Researcher: The target is a PBS lyase HEAT-like repeat protein from Bacillales: MQLRRLAVVYLGDLRTPEAMELLYEVLRDASAAVRRTAGDTLSDIGDPAATGPMIAALSDSSKLVRWRAARFLYEVGTDDALEALRAAVDDPEFEVGLQARMAVERIESGEQAAGTVWQQMAGRERGGNK

The starting binder is a nanobody: QVQLVESGGGSVQAGGSLRLSCAASGTTLRTYNVGWFRQAPGKEREGVAALSANRVVTYYADSVKGRFTVSLDNAKNTVYLQMNSLKPEDTALYYCAAWDPFSLIVLGGDDDSYWGQGTQVTVSA

Predicted structure:
């Protein structure tokens, strides 16, 4: 398990097409910890190509994986995620439901992409360090 | 130093109302998700109400919908929880929290998540 999680982080550093394809497959790993690490890695990359796999992850048995999927879609999702996200608003885990509701609102309102552009031009705008 | 300080807890009979306050110092709450969590004896902590960082989304646990209202006063840097029609099941230690909209508060781990010390709410039959 720890070795597979470390391999996932390494794949995220490579970002070759083959590495990205493997990351998508790891979202179906038997271990929830490995699936979560893949979700975290895909969120850090932020490539919208992961939208399909992350929509599927909204139905994961692990609340941590579901939350990460909803957060990813909050950041980069489009109309094609809305049906799955609306179902996730009713998630039994409060924070998953909240994150899904936030994602629906951002997509329906026509997105607020200014943060990405502003962050590139003005530097990073998050509390604390990365 | 960031601090969140809750007040307004206490004892009340079923059907009554209480208003919890959470004053923040050391940072502005403007860019955080803010909300309230509670923990009853012998139970895991659960989410109660939250207001998204952009203030457009208000989200409530099903058990409190229609009875509780979360709000924020930016000028006072204070989050409120208005609790009406209280039930014995609402008895718990109530915490306010502020967290980065890109972080999962339950796990902690990010530098931008803050918690208050908790205030006790007791609802007698």

Where do they meet?

Modeller: On a largely helical surface. Numbering each chain sequentially, the binder's CDR2 covers target Phe94, Gly97, Leu98, Arg101, Met102 and Glu105, with framework Phe37 also touching Phe94. CDR3 lies across target Leu64, Trp67, Arg71 and Glu95. All structures and outcomes here are computed predictions, untested by experiment. Each variant is built on, and compared with, the best design so far, the template.

Researcher: What about changing binder tyrosine 59 to phenylalanine and leucine 104 to arginine?

Modeller: The variant comes out ahead in the prediction and becomes the template. Phe59 loses the hydroxyl's hydrogen bond to the target's Val89 backbone but still lies against Phe94, Gly97, Leu98 and Arg101. Arg104 keeps target Trp67, leaves Glu95 and forms a salt bridge with Asp44, though it approaches the like-charged Arg68. The binder shifts, and its Pro101 backbone bonds to target Arg71. Neither substitution can be credited alone.

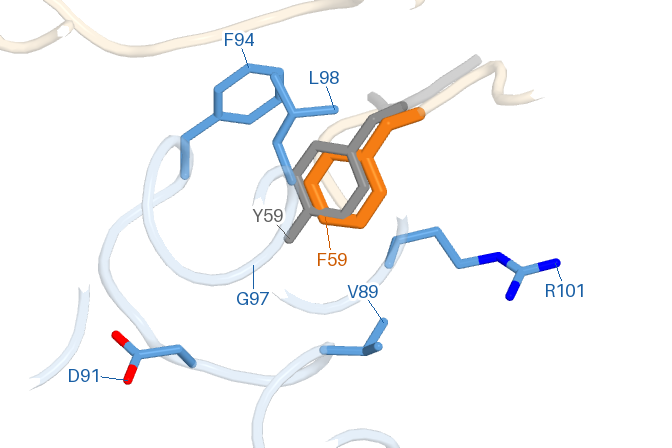
Tyrosine 59 to phenylalanine, with the old side chain gray, the new one orange, and target residues including Val89, Phe94 and Leu98 blue. Dashes in these pictures mark polar contacts in a single prediction; the text counts only contacts that most of the models share.

Researcher: And binder asparagine 33 to tyrosine?

Modeller: That scores far below the template. Asn33, in CDR1, only grazes target Met102, and with tyrosine the binder cannot be placed reliably. There may be too little room for a ring.

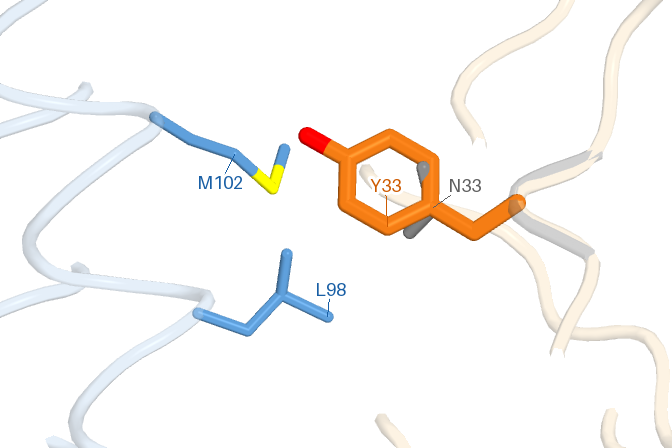
Asparagine 33 to tyrosine, overlaid on the template's pose near target Leu98 and Met102.

Researcher: How does alanine 50 to valine fare in CDR2?

Modeller: It is predicted to be severely damaging. Ala50 rests against target Phe94 and Leu98, whereas the valine variant has no dependable binding geometry. A methyl group probably fits where a branched side chain crowds.

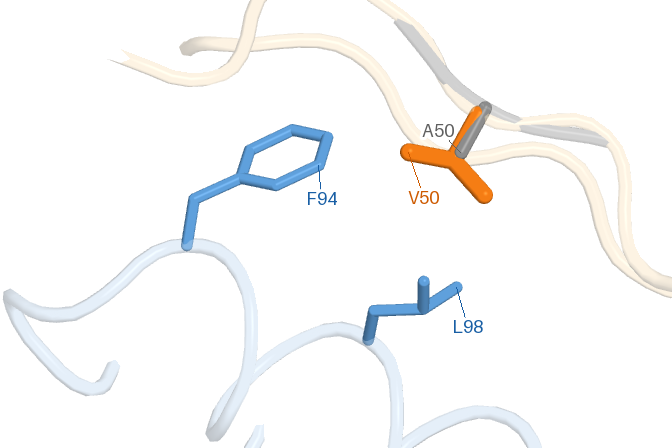
Alanine 50 to valine, overlaid on the template's pose beside target Phe94 and Leu98.

Researcher: What happens with binder phenylalanine 59 to proline?

Modeller: It is predicted to destabilize the complex greatly, leaving the pose uncertain. Proline removes the ring that covers target Phe94, Gly97, Leu98 and Arg101. Lacking an amide hydrogen, it may also disturb the binder's local backbone.

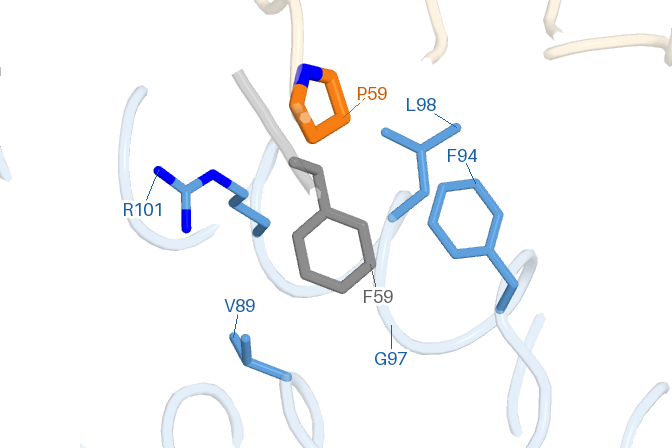
Phenylalanine 59 to proline, with target Phe94, Gly97, Leu98 and Arg101.

Researcher: Take binder serine 52 to alanine together with serine 103 to glycine.

Modeller: The pair comes out far behind in the prediction. In the template, Ser52 touches target Met102 and Ser103 brushes Trp67 and Arg71; the variant's contacts are unclear. Lost hydroxyls or a looser CDR3 could be responsible, but the effects cannot be separated.

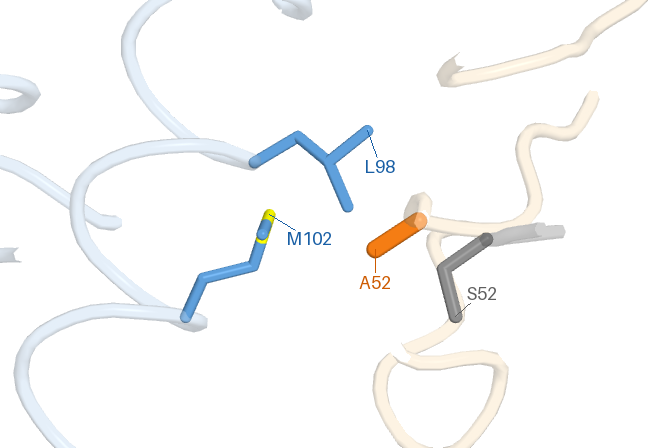
Serine 52 to alanine, near target Leu98 and Met102.

Researcher: In CDR3, what of proline 101 to alanine with phenylalanine 102 to tyrosine?

Modeller: Together they are predicted to be strongly deleterious. Both original residues engage target Arg71, Pro101 through its backbone and Phe102 by packing, and the variant has no trustworthy pose. Releasing proline's constraint or adding a hydroxyl might upset the loop.

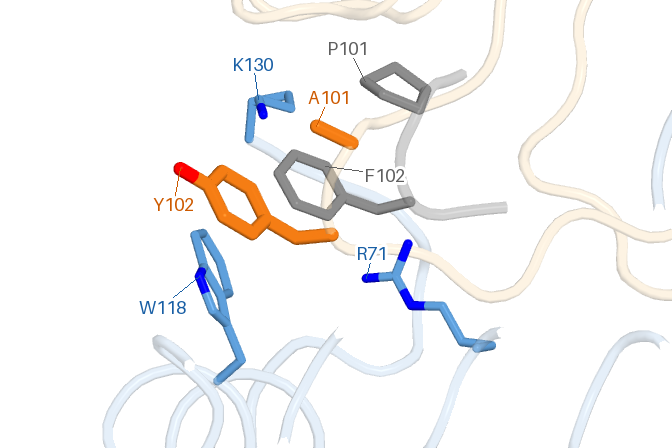
Proline 101 to alanine and phenylalanine 102 to tyrosine, with target Arg71, Trp118 and Lys130.

Researcher: And binder leucine 107 to alanine?

Modeller: It scores below the template. Leu107 reaches target Lys63 and Glu95, while alanine makes no lasting contact, and the bond from binder Pro101 to target Arg71 also disappears. A larger side chain seems to help seat CDR3.

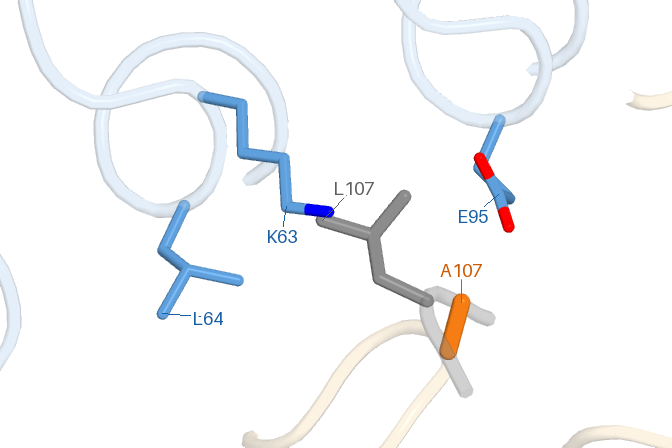
Leucine 107 to alanine, beside target Lys63, Leu64 and Glu95.

Researcher: Suppose we change binder phenylalanine 59 to tyrosine and phenylalanine 102 to tryptophan.

Modeller: That variant comes out far behind in the prediction. Tyr59 keeps the ring contacts and regains the bond to target Val89, but Trp102 only skims target Arg71, where phenylalanine sits snugly. The bulky indole is the likelier cause, though it is not isolated.

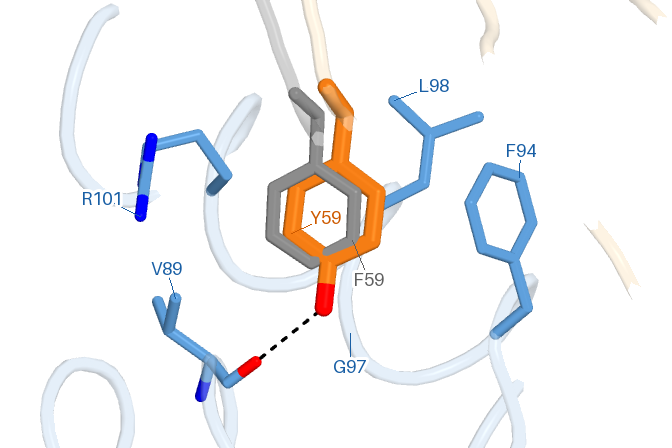
Phenylalanine 59 to tyrosine, with target Val89, Phe94, Leu98 and Arg101.

Researcher: What does valine 34 to methionine do in CDR1?

Modeller: It is predicted to be beneficial, and this variant becomes the template. Neither residue makes steady contact with the target, so the effect is presumably indirect, perhaps through the nanobody's internal packing. The pose moves: binder Phe102 takes over from Pro101 in bonding to target Arg71 and gains contact with Tyr74 and Glu75.

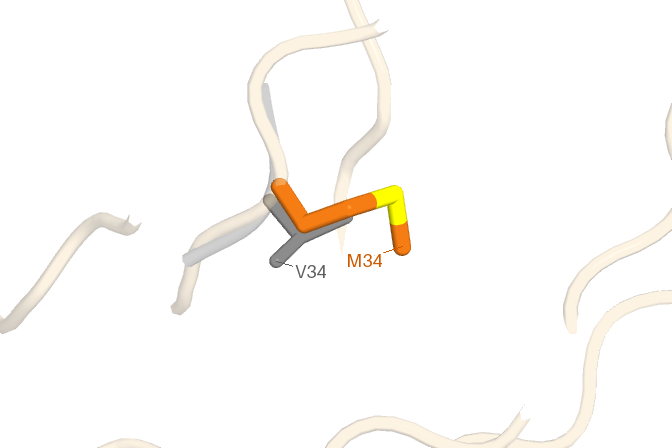
Valine 34 to methionine, with no target residue close enough to draw.

Researcher: How about binder valine 106 to phenylalanine?

Modeller: It is predicted to be neutral, so the template stays. Valine's backbone hydrogen bond to target Glu95 gives way to packing against Leu64, Trp67 and Glu95. As the binder shifts, its Pro101 regains target Arg71, but its Phe102 stops packing against Arg71, Tyr74 and Glu75. Gains and losses may cancel.

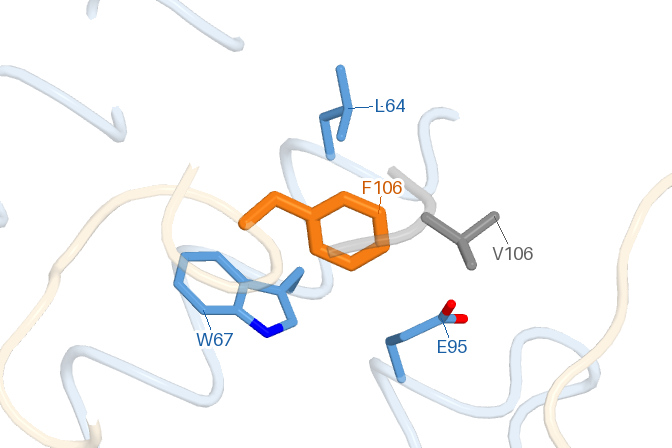
Valine 106 to phenylalanine near target Leu64, Trp67 and Glu95, with the old binder overlaid on the new pose.

Researcher: And valine 57 to isoleucine, in CDR2?

Modeller: This one scores below the template. Either side chain touches target Arg101 and Glu105, but the pose changes: binder Ile105 loses its packing against target Glu95, and binder Leu107 leaves Lys63 and Leu64. Those distant losses may matter more than the local fit.

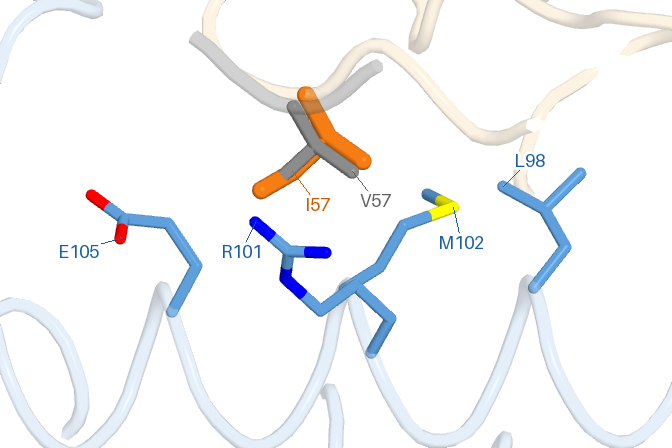
Valine 57 to isoleucine, with target Leu98, Arg101, Met102 and Glu105.

Researcher: What is the outcome for binder alanine 50 to serine?

Modeller: It is predicted to be highly damaging, and no reliable pose emerges. Serine would put a hydroxyl against the target's nonpolar Phe94 and Leu98. Taken with the valine result, this suggests the position needs to be both small and nonpolar.

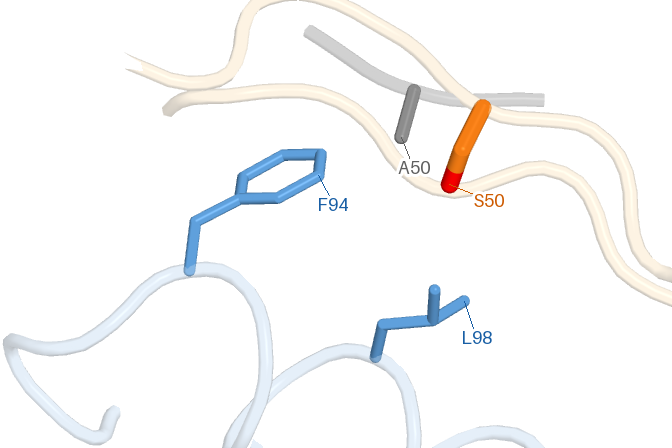
Alanine 50 to serine, beside target Phe94 and Leu98.

Researcher: Consider binder serine 52 to tyrosine, isoleucine 105 to asparagine and aspartate 110 to serine.

Modeller: The combination scores far below the template, and its placement is uncertain. Tyrosine might crowd target Met102, which Ser52 already touches. Asparagine replaces a residue that both leans on target Glu95 and bonds to it through the backbone. Asp110 has no stable target contact, but any of the substitutions could contribute.

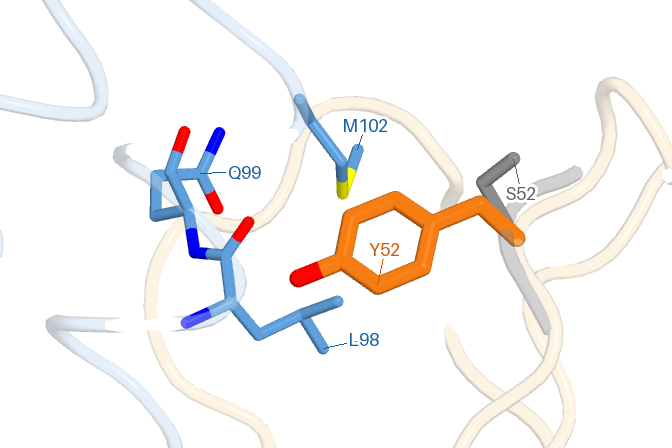
Serine 52 to tyrosine, overlaid on the template's pose near target Leu98, Gln99 and Met102.

Researcher: What about binder phenylalanine 59 to tyrosine with valine 106 to glycine?

Modeller: They are predicted to destabilize the complex. Tyr59 restores the bond to target Val89, but in the shifted pose Gly106 hardly meets target Glu95, and both it and binder Ile105 lose their backbone bonds to that residue. Glycine's flexibility plausibly loosens this stretch.

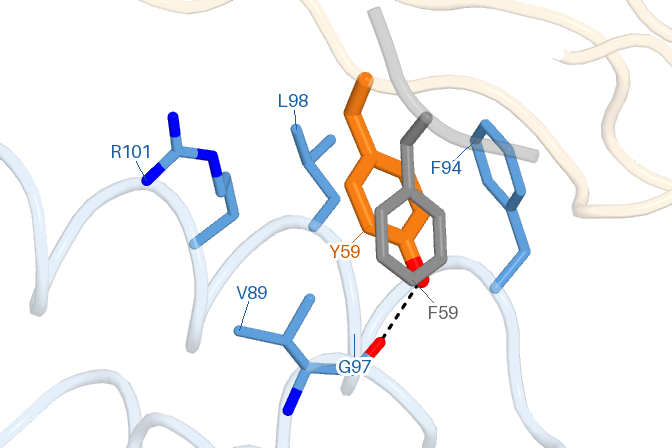
Phenylalanine 59 to tyrosine, among target Val89, Phe94, Gly97, Leu98 and Arg101.

Researcher: And binder isoleucine 105 to glycine with valine 106 to phenylalanine?

Modeller: The pair is predicted to be tolerated, scoring about level, and the template is unchanged. Both backbone bonds to target Glu95 go, and Gly105 only brushes Trp67 and Arg68, but Phe106 settles against Leu64, Trp67 and Glu95. In the altered pose, binder Arg104 bonds to target Ser43, while binder Phe102 leaves Arg71 and Tyr74. The new contacts may offset the lost ones.

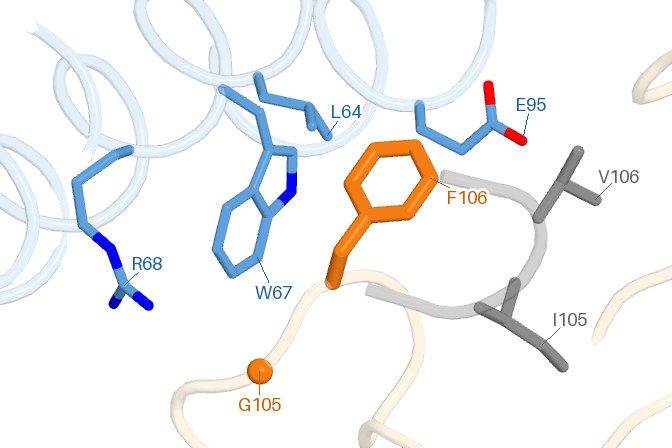
Isoleucine 105 to glycine and valine 106 to phenylalanine near target Leu64, Trp67, Arg68 and Glu95, with the old binder overlaid on the new pose.

Researcher: How do binder phenylalanine 102 to glycine, valine 106 to isoleucine and leucine 107 to isoleucine fare together?

Modeller: They are predicted to be advantageous, and the variant becomes the template. Ile106 and Ile107 preserve the backbone bonds to target Glu95, and Ile107, like leucine, contacts Lys63, Leu64, Trp67 and Glu95. Gly102 gives up packing against target Arg71, Tyr74 and Glu75; the binder moves, and its Pro101 takes back the bond to Arg71. These contacts do not explain the gain, and no substitution is isolated.

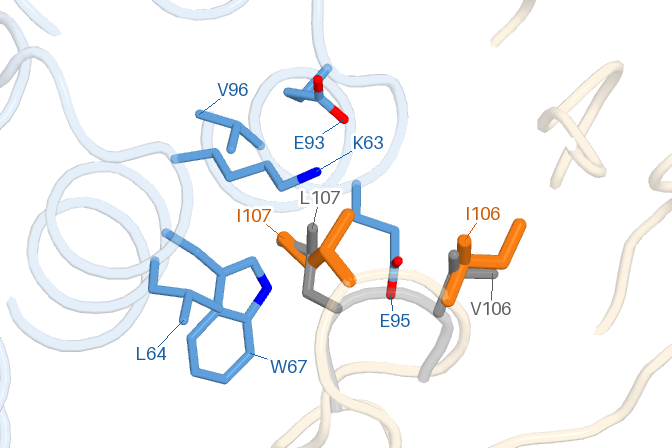
Valine 106 to isoleucine and leucine 107 to isoleucine, with target Lys63, Leu64, Trp67 and Glu95.

Researcher: What follows from binder proline 101 to aspartate?

Modeller: It comes out behind in the prediction. Asp101 keeps the backbone bond to target Arg71 and adds a salt bridge to it, so the contacts alone do not account for the result. Proline's rigidity may be worth more than the charge pair.

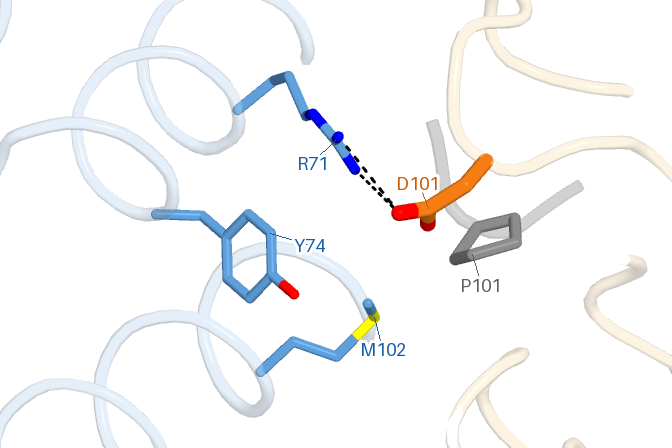
Proline 101 to aspartate, with target Arg71, Tyr74 and Met102.

Researcher: And binder valine 57 to isoleucine with phenylalanine 59 to tyrosine?

Modeller: That is predicted to be neutral, and the template stands. Tyr59 adds the bond to target Val89, while Ile57 keeps Arg101 and Glu105 but loses Met102. Binder Ser52 also leaves Met102, and binder Ile105 loses its packing against target Glu95. The added bond may balance the reduced packing.

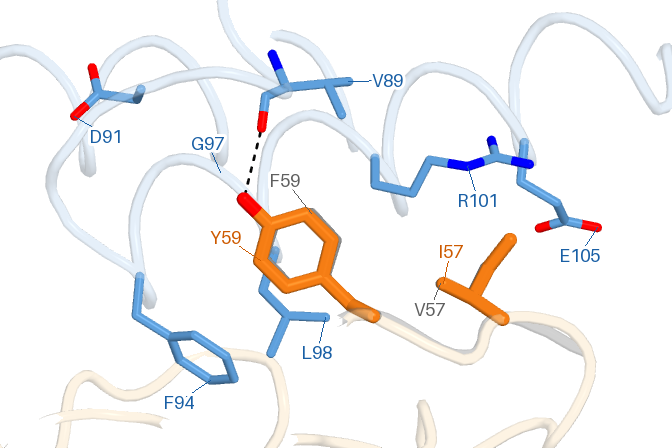
Valine 57 to isoleucine and phenylalanine 59 to tyrosine, with target Val89, Phe94, Arg101 and Glu105.

Researcher: Which design is best overall?

Modeller: The one carrying Met34, Phe59, Gly102, Arg104, Ile106 and Ile107. It scores far above the starting nanobody and has a confidently predicted interface: QVQLVESGGGSVQAGGSLRLSCAASGTTLRTYNMGWFRQAPGKEREGVAALSANRVVTFYADSVKGRFTVSLDNAKNTVYLQMNSLKPEDTALYYCAAWDPGSRIIIGGDDDSYWGQGTQVTVSA

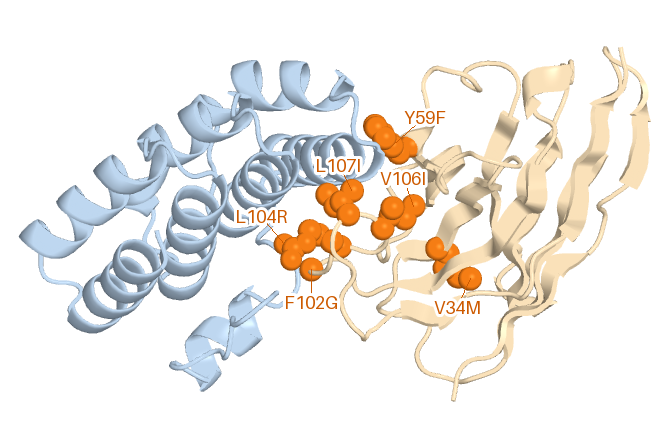
The final complex, with the target pale blue, the binder pale orange and side chains that differ from the start as orange spheres.

Researcher: So what does this target want from a binder?

Modeller: The predictions favor close, nonpolar cover for target Phe94 and Leu98, supplied by binder Phe37, a small Ala50 and an aromatic ring at 59, whose hydroxyl appears dispensable. Beside them, compact Ser52 and Val57 suit target Met102.

In CDR3, they favor a backbone at 105 to 107 that hydrogen-bonds to target Glu95, with a sizeable aliphatic side chain at 107 against Lys63, Leu64 and Trp67. Phenylalanine at 106 is a tolerated alternative. Proline is preferred at 101, facing target Arg71, while 102 needs no ring in the final loop. Met34 helps from outside the interface. Arg104 lies against target Leu64 and Trp67, but its early salt bridge does not persist.

The predictions argue against bulk or polarity at binder position 50, tyrosine at 33, proline at 59, alanine at 107, and trading Pro101 for a salt bridge. Glycine at 106, larger rings at 102 and replacements for Ser52 also look risky, though they appear only in combinations.